The target is a DUF6415 family natural product biosynthesis protein from Streptomyces.

Target sequence: MVTVTGSATTHPALAGYVCNDTATVRRALAGLRRSLAAEAVTDQVYSDLNAVLDWHADPTSDQILLITERLRATTVLLIGVVPRLVHPYPTEAMLRLLDVSARHPQPDETLGHVRRLALAVLSVLDLLGDAAP

Starting nanobody sequence: QVQLVESGGGLVQAGASLRLSCAASGSSSGVVVWGTGWYRQAPGKQRELVAAIRTPGGIKNYADSVKGRFTISRDRAKNMVYLQMNSLKPEDTAVYYCNFKTYLDIGRVDSWGQGTQVTVSS

Predicted starting complex, target first:
Amino acid sequence: MVTVTGSATTHPALAGYVCNDTATVRRALAGLRRSLAAEAVTDQVYSDLNAVLDWHADPTSDQILLITERLRATTVLLIGVVPRLVHPYPTEAMLRLLDVSARHPQPDETLGHVRRLALAVLSVLDLLGDAAP
Amino acid sequence: QVQLVESGGGLVQAGASLRLSCAASGSSSGVVVWGTGWYRQAPGKQRELVAAIRTPGGIKNYADSVKGRFTISRDRAKNMVYLQMNSLKPEDTAVYYCNFKTYLDIGRVDSWGQGTQVTVSS
Repeated sequence: MVTVTGSATTHPALAGYVCNDTATVRRALAGLRRSLAAEAVTDQVYSDLNAVLDWHADPTSDQILLITERLRATTVLLIGVVPRLVHPYPTEAMLRLLDVSARHPQPDETLGHVRRLALAVLSVLDLLGDAAP
Repeated sequence: QVQLVESGGGLVQAGASLRLSCAASGSSSGVVVWGTGWYRQAPGKQRELVAAIRTPGGIKNYADSVKGRFTISRDRAKNMVYLQMNSLKPEDTAVYYCNFKTYLDIGRVDSWGQGTQVTVSS
């Protein structure tokens, strides 16, 4: 599959198979949007969100630290993909996410912090709609 | 607090279909939906899970008794949850309740609707 980078044009091979069928073009664009979102939103992200937000979750201190760092990395990837997938740009949601991601909690606040970070990530994922895998 | 209103219940014959709807309203500022689902309670029985969606990944769970017949779906833009019920059986007769599991900040809030009656005649 050809990944669209920096260009909105259809790959030439796809153009040959698309006989100006609007439904086929829409399906191809939806697939490309999902592929772009997948650069930031992986199975690991969903696993991490469940590990800290599931109502029966009891993550260990080591899990909290690891998930925090992975969600910070996810935040960086979302900076890159959200402007291309969400219109209008979700300024308030992204600012909240960046603010939480940049915070360094006291040792007794790490569970609360990772949960706030996870919720901020989840709020942005919700805005991706059908593009999110 | 999220307010939930169910609709779409009624009296139908066995084999028929119904679609239940759940509208979520009220203050949504700072509220994040973790999961949503449908539960049911027949007379003299405990409330049981019918179907649920967890927001991360959209993972759906169904009770064994309804698999293949019922489909849960969510319209995130309209803040709606649906239960499509096909091939209804008298055993499906119950009050159906919508449930939202939400976070307000990191506080967990479990919200329930008032219920909608589904009656399936033989």

All structures and binding outcomes described here were predicted by computation, and none was measured.

## Mutant 1: D105→Y and I106→L

Mutating the binder's CDR3 with D105→Y and I106→L greatly reduced predicted binding relative to the starting design, which served as the template. D105 had formed a salt bridge with target R116, and I106 had rested against target R115 and R116. The mutant could not be placed reliably on the target. Losing the charge pair is a plausible cause, but the two mutations were not separated.

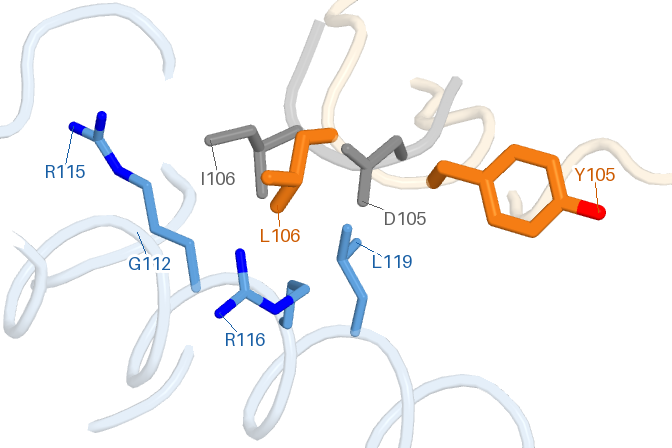
D105→Y and I106→L, with old side chains in gray, new ones in orange, and target G112, R115, R116 and L119 in blue. Only one of the repeated predictions is pictured each time, with dashes for its possible hydrogen bonds; the text follows the consensus of the predictions, so the two can differ.

## Mutant 2: T55→D

With T55→D in CDR2, the modelled interaction became much weaker. Threonine had touched target L122, whereas aspartate put a negative charge near target D126, probably causing repulsion. The binder's framework residue R76 also lost its hydrogen bond to the backbone of target G129.

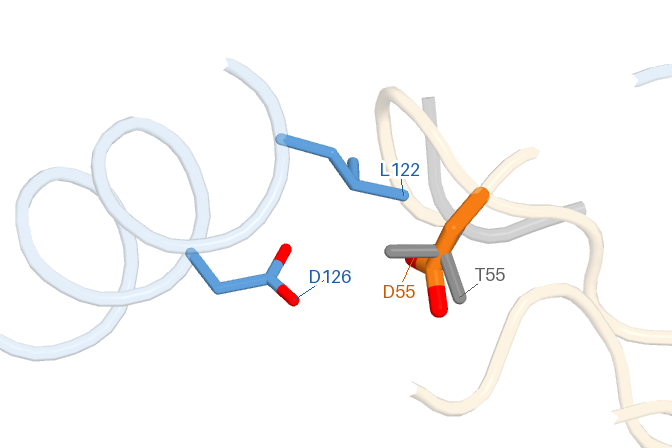
T55→D beside target L122 and D126.

## Mutant 3: Y103→I

The CDR3 mutation Y103→I came out far behind in the prediction. Tyrosine had contacted target L53, W55 and L119 while hydrogen bonding to the L53 backbone. Isoleucine keeps the hydrophobic character but lacks the ring's reach and the hydroxyl, which may be why no convincing complex emerged.

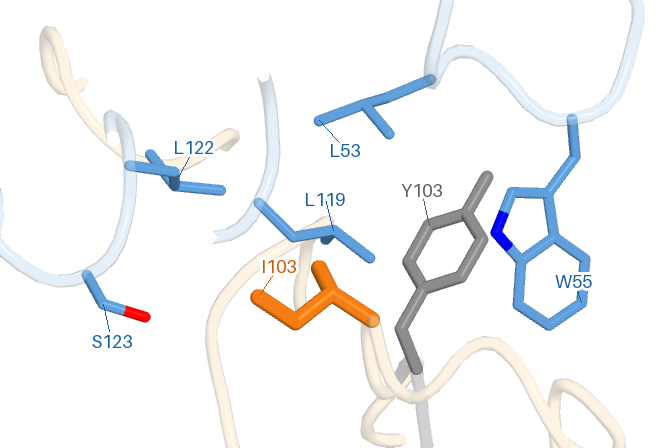
Y103→I laid onto the template's pose, among target L53, W55, L119, L122 and S123.

## Mutant 4: V32→I and K101→V

Combining V32→I in CDR1 with K101→V in CDR3 reduced predicted binding. Both positions kept their target partners, L119 and L122 for I32 and W55 for V101. Elsewhere, binder Y103 lost contact with target W55, and binder R76 lost its bond to target G129. These losses may have outweighed the relief of a like-charge encounter between binder R108 and target R115, though neither mutation can be singled out.

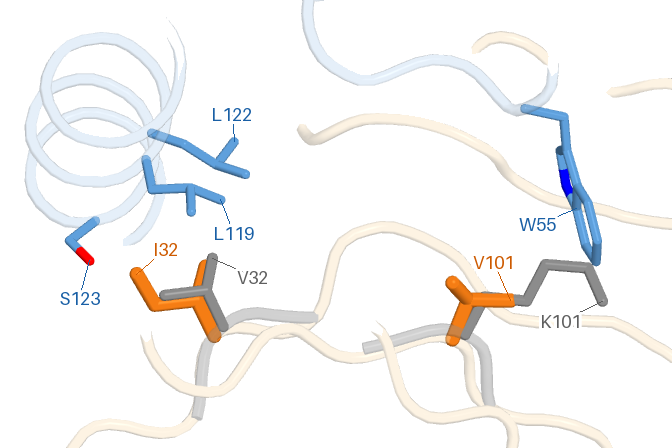
V32→I and K101→V with target W55, L119, L122 and S123.

## Mutant 5: Y103→E

Predicted binding fell sharply with Y103→E, and the model found no dependable binding arrangement. Glutamate replaced an aromatic ring with a charge where target L53, W55 and L119 offered mostly nonpolar surface. Burying a carboxylate there would probably be costly.

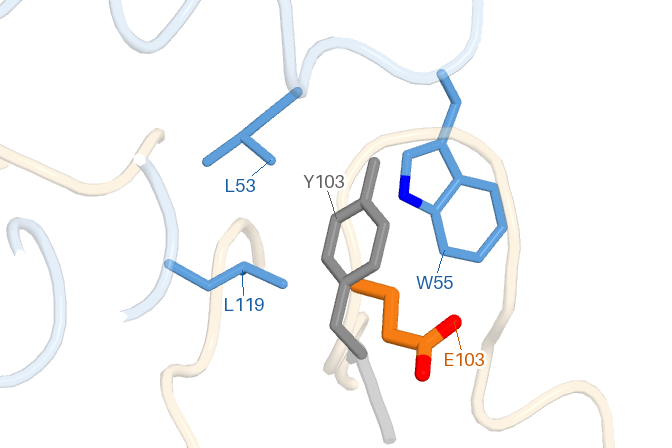
Y103→E overlaid on the template's pose, with target L53, W55 and L119.

## Mutant 6: I106→Y

The single mutation I106→Y left the modelled interaction far weaker. Isoleucine had lain against target R115 and R116, and arginines can offer nonpolar contact along their carbon stems. Tyrosine may have been too bulky, but the mutant's placement was too uncertain to tell.

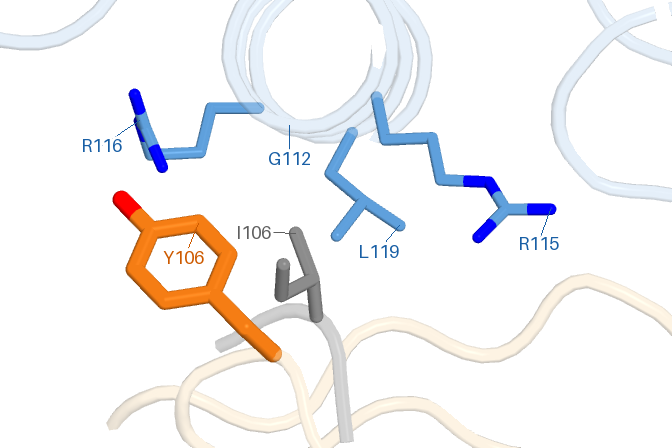
I106→Y near target G112, R115, R116 and L119.

## Mutant 7: D110→G

D110→G, in CDR3, put the design far behind in the prediction. Aspartate had leaned on target W55, and with glycine no well-defined complex was predicted. Removing the side chain may have both cost that contact and loosened the loop.

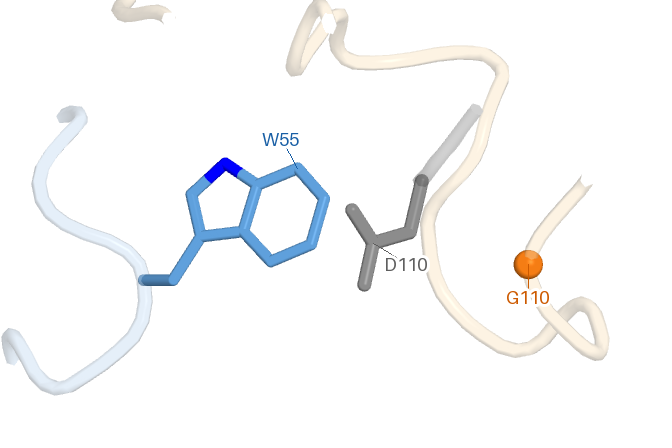
D110→G laid onto the template's pose beside target W55.

## Mutant 8: R108→N

With R108→N in CDR3, predicted binding was greatly reduced. Arginine had pressed against target W55 and hydrogen bonded to its backbone, despite sitting near the positive target R115. Asparagine removed that like charge, yet the mutant had no reliable docking position. Its short side chain perhaps could not cover the tryptophan.

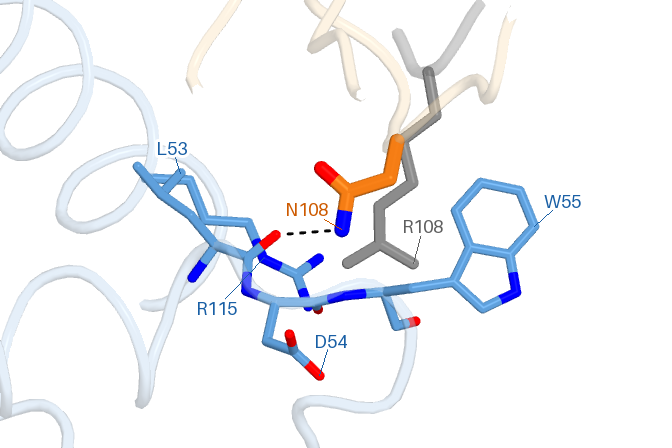
R108→N with target L53, D54, W55 and R115.

## Mutant 9: R54→L

The modelled interaction weakened greatly after R54→L in CDR2. The binder's arginine had touched target N50 and formed a salt bridge with target D54. Leucine cannot pair with a carboxylate, a likely reason that the prediction failed to settle on a complex.

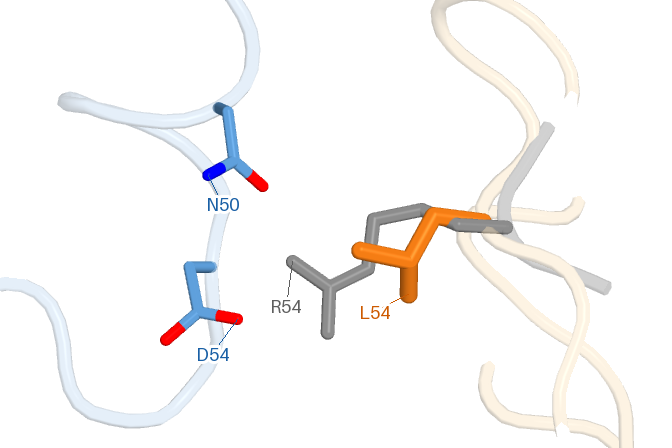
R54→L next to target N50 and D54.

## Mutant 10: P56→A

P56→A in CDR2 came out ahead in the prediction and became the new template. Proline had contacted target Y46, L49 and L122, and alanine kept the first two. Binder T55 and R76 gained contact with target D126, while R76 gave up its bond to target G129. Removing proline's rigid ring may have let the loop settle more comfortably against the helices.

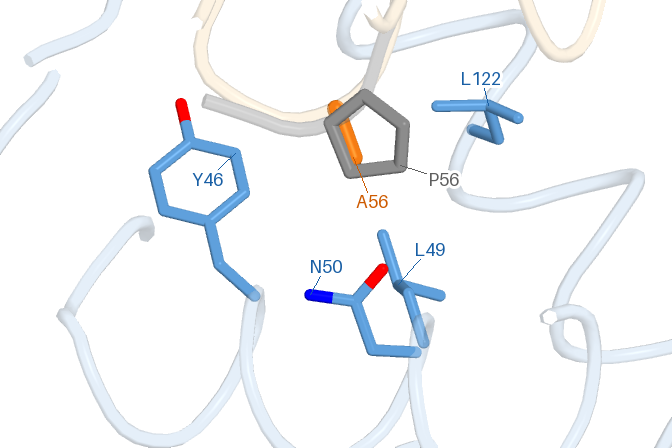
P56→A among target Y46, L49, N50 and L122.

## Mutant 11: R108→W

Added to the A56 template, R108→W sharply reduced predicted binding. Arginine had lain against target W55 and bonded to the backbones of target D54 and W55. The mutant gave no trustworthy arrangement to inspect, but tryptophan's broad, rigid rings may have fitted poorly where a flexible chain had reached.

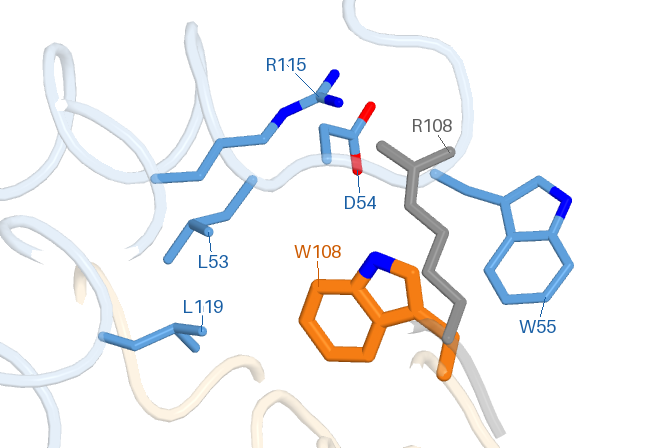
R108→W with target L53, D54, W55, R115 and L119.

## Mutant 12: Y103→Q

Y103→Q finished far behind the template in the prediction, without a clear bound position. Glutamine can donate a hydrogen bond, but offers little to replace the ring against target L53, W55 and L119. Together with the isoleucine and glutamate results, this suggested a need for tyrosine's aromatic shape, possibly with its hydroxyl.

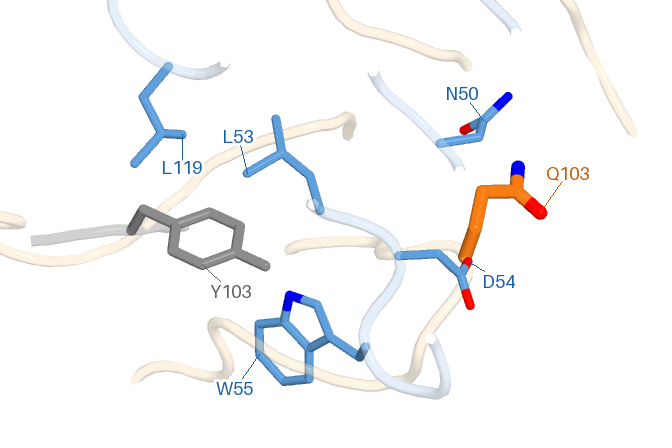
Y103→Q superimposed on the template's pose, with target N50, L53, D54, W55 and L119.

## Mutant 13: W34→I

W34→I in CDR1 improved predicted binding and joined A56 in the template. Tryptophan had touched target N50, L53, D54 and L122, whereas isoleucine touched only L53. The backbone of binder A56 gained a hydrogen bond to target N50 as binder R54 lost one. Binder V32 and T55 also lost contact with target L122 and D126, respectively. The smaller side chain may have let CDR2 sit better, since a broad contact is not always a good fit.

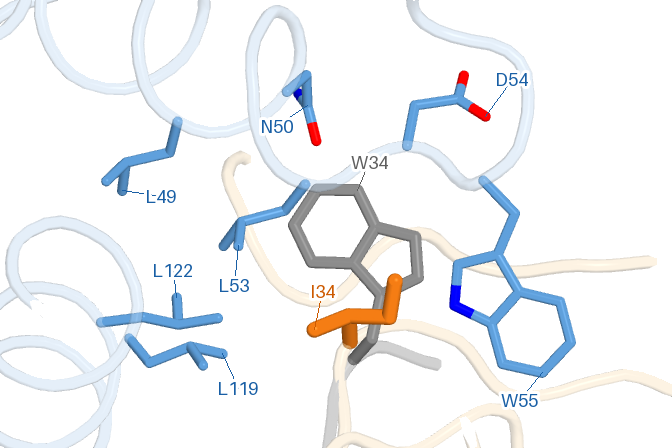
W34→I with target residues including N50, L53, D54 and L122.

## Mutant 14: T55→S and R108→Y

Pairing T55→S with R108→Y left predicted binding essentially unchanged, and neither was carried forward. Serine still touched target L122. Tyrosine kept contact with target W55 but not the backbone hydrogen bond. Binder R54 gained contact with that tryptophan, while binder Y103 and D110 lost it. Arginine was thus replaceable at 108 in this setting, perhaps because tyrosine offered enough surface without tryptophan's bulk.

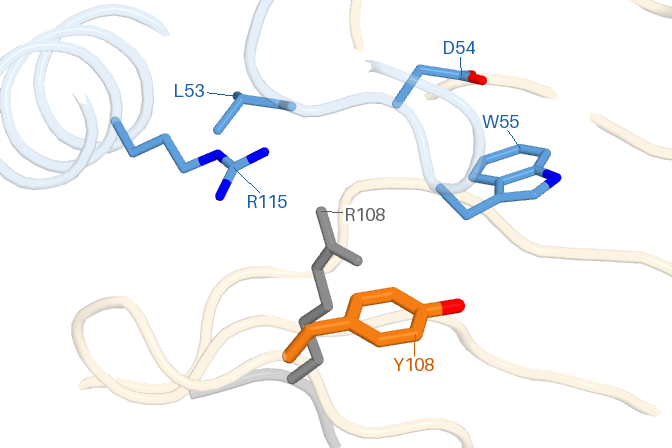
R108→Y beside target L53, D54, W55 and R115.

## Mutant 15: A56→G

A56→G made the modelled interaction much weaker. Alanine had touched target L49 and bonded through its backbone to target N50, but glycine held no consistent contact. Binder V32 and I34 picked up contacts, yet binder Y103 left target W55 and the salt bridge from binder D105 to target R116 disappeared. Alanine's methyl group probably helped seat the loop without proline's constraint.

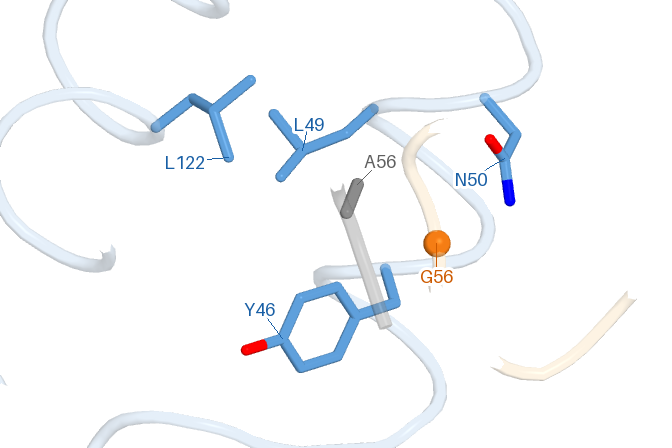
A56→G near target Y46, L49, N50 and L122.

## Mutant 16: R54→K and V109→I

With R54→K in CDR2 and V109→I in CDR3, the modelled interaction grew stronger, and both mutations were kept. Lysine preserved the salt bridge to target D54, and isoleucine, like valine, only grazed target W55. These contacts do not explain the gain or show which mutation supplied it.

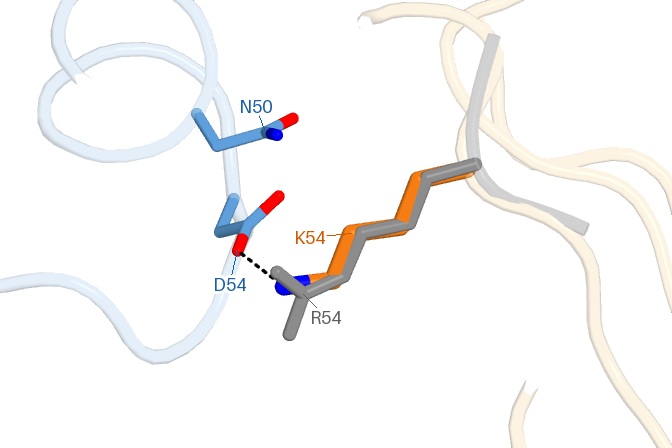
R54→K with target N50 and D54.

## What the predictions favor

The best design was mutant 16, carrying W34→I, R54→K, P56→A and V109→I. It came out far ahead of the starting nanobody in the prediction, with a confidently modelled interface.

Final sequence: QVQLVESGGGLVQAGASLRLSCAASGSSSGVVVIGTGWYRQAPGKQRELVAAIKTAGGIKNYADSVKGRFTISRDRAKNMVYLQMNSLKPEDTAVYYCNFKTYLDIGRIDSWGQGTQVTVSS

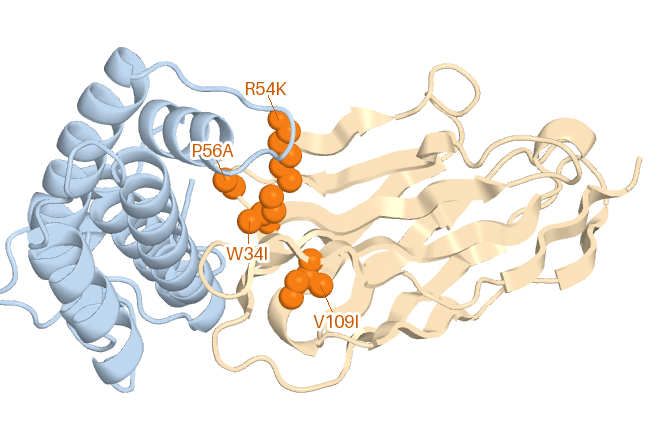
The final complex, with the target in pale blue, the binder in pale orange, and side chains that differ from the start as orange spheres.

The predictions favor a binder that covers target L53, W55, L119 and L122. In CDR3, that meant tyrosine at 103, with K101, R108 and D110 gathered around target W55. Binder V32, I34 and T55 supplied compact side chains against the leucines. At binder position 56, facing target Y46, L49 and N50, alanine did better than proline or glycine.

Around this patch, the predictions favor complementary charges: a positive residue at binder 54 for target D54, and probably binder D105 for target R116, with I106 alongside. Binder R76 paired with target D126 in the final model, although that position was never mutated.

The predictions argue against an acid at binder 55, a nonaromatic residue at 103, glycine at 56 or 110, leucine at 54, and bulky rings at 34 or 106. At 108, asparagine and tryptophan were strongly disfavored, while tyrosine was tolerated in the one combination tried.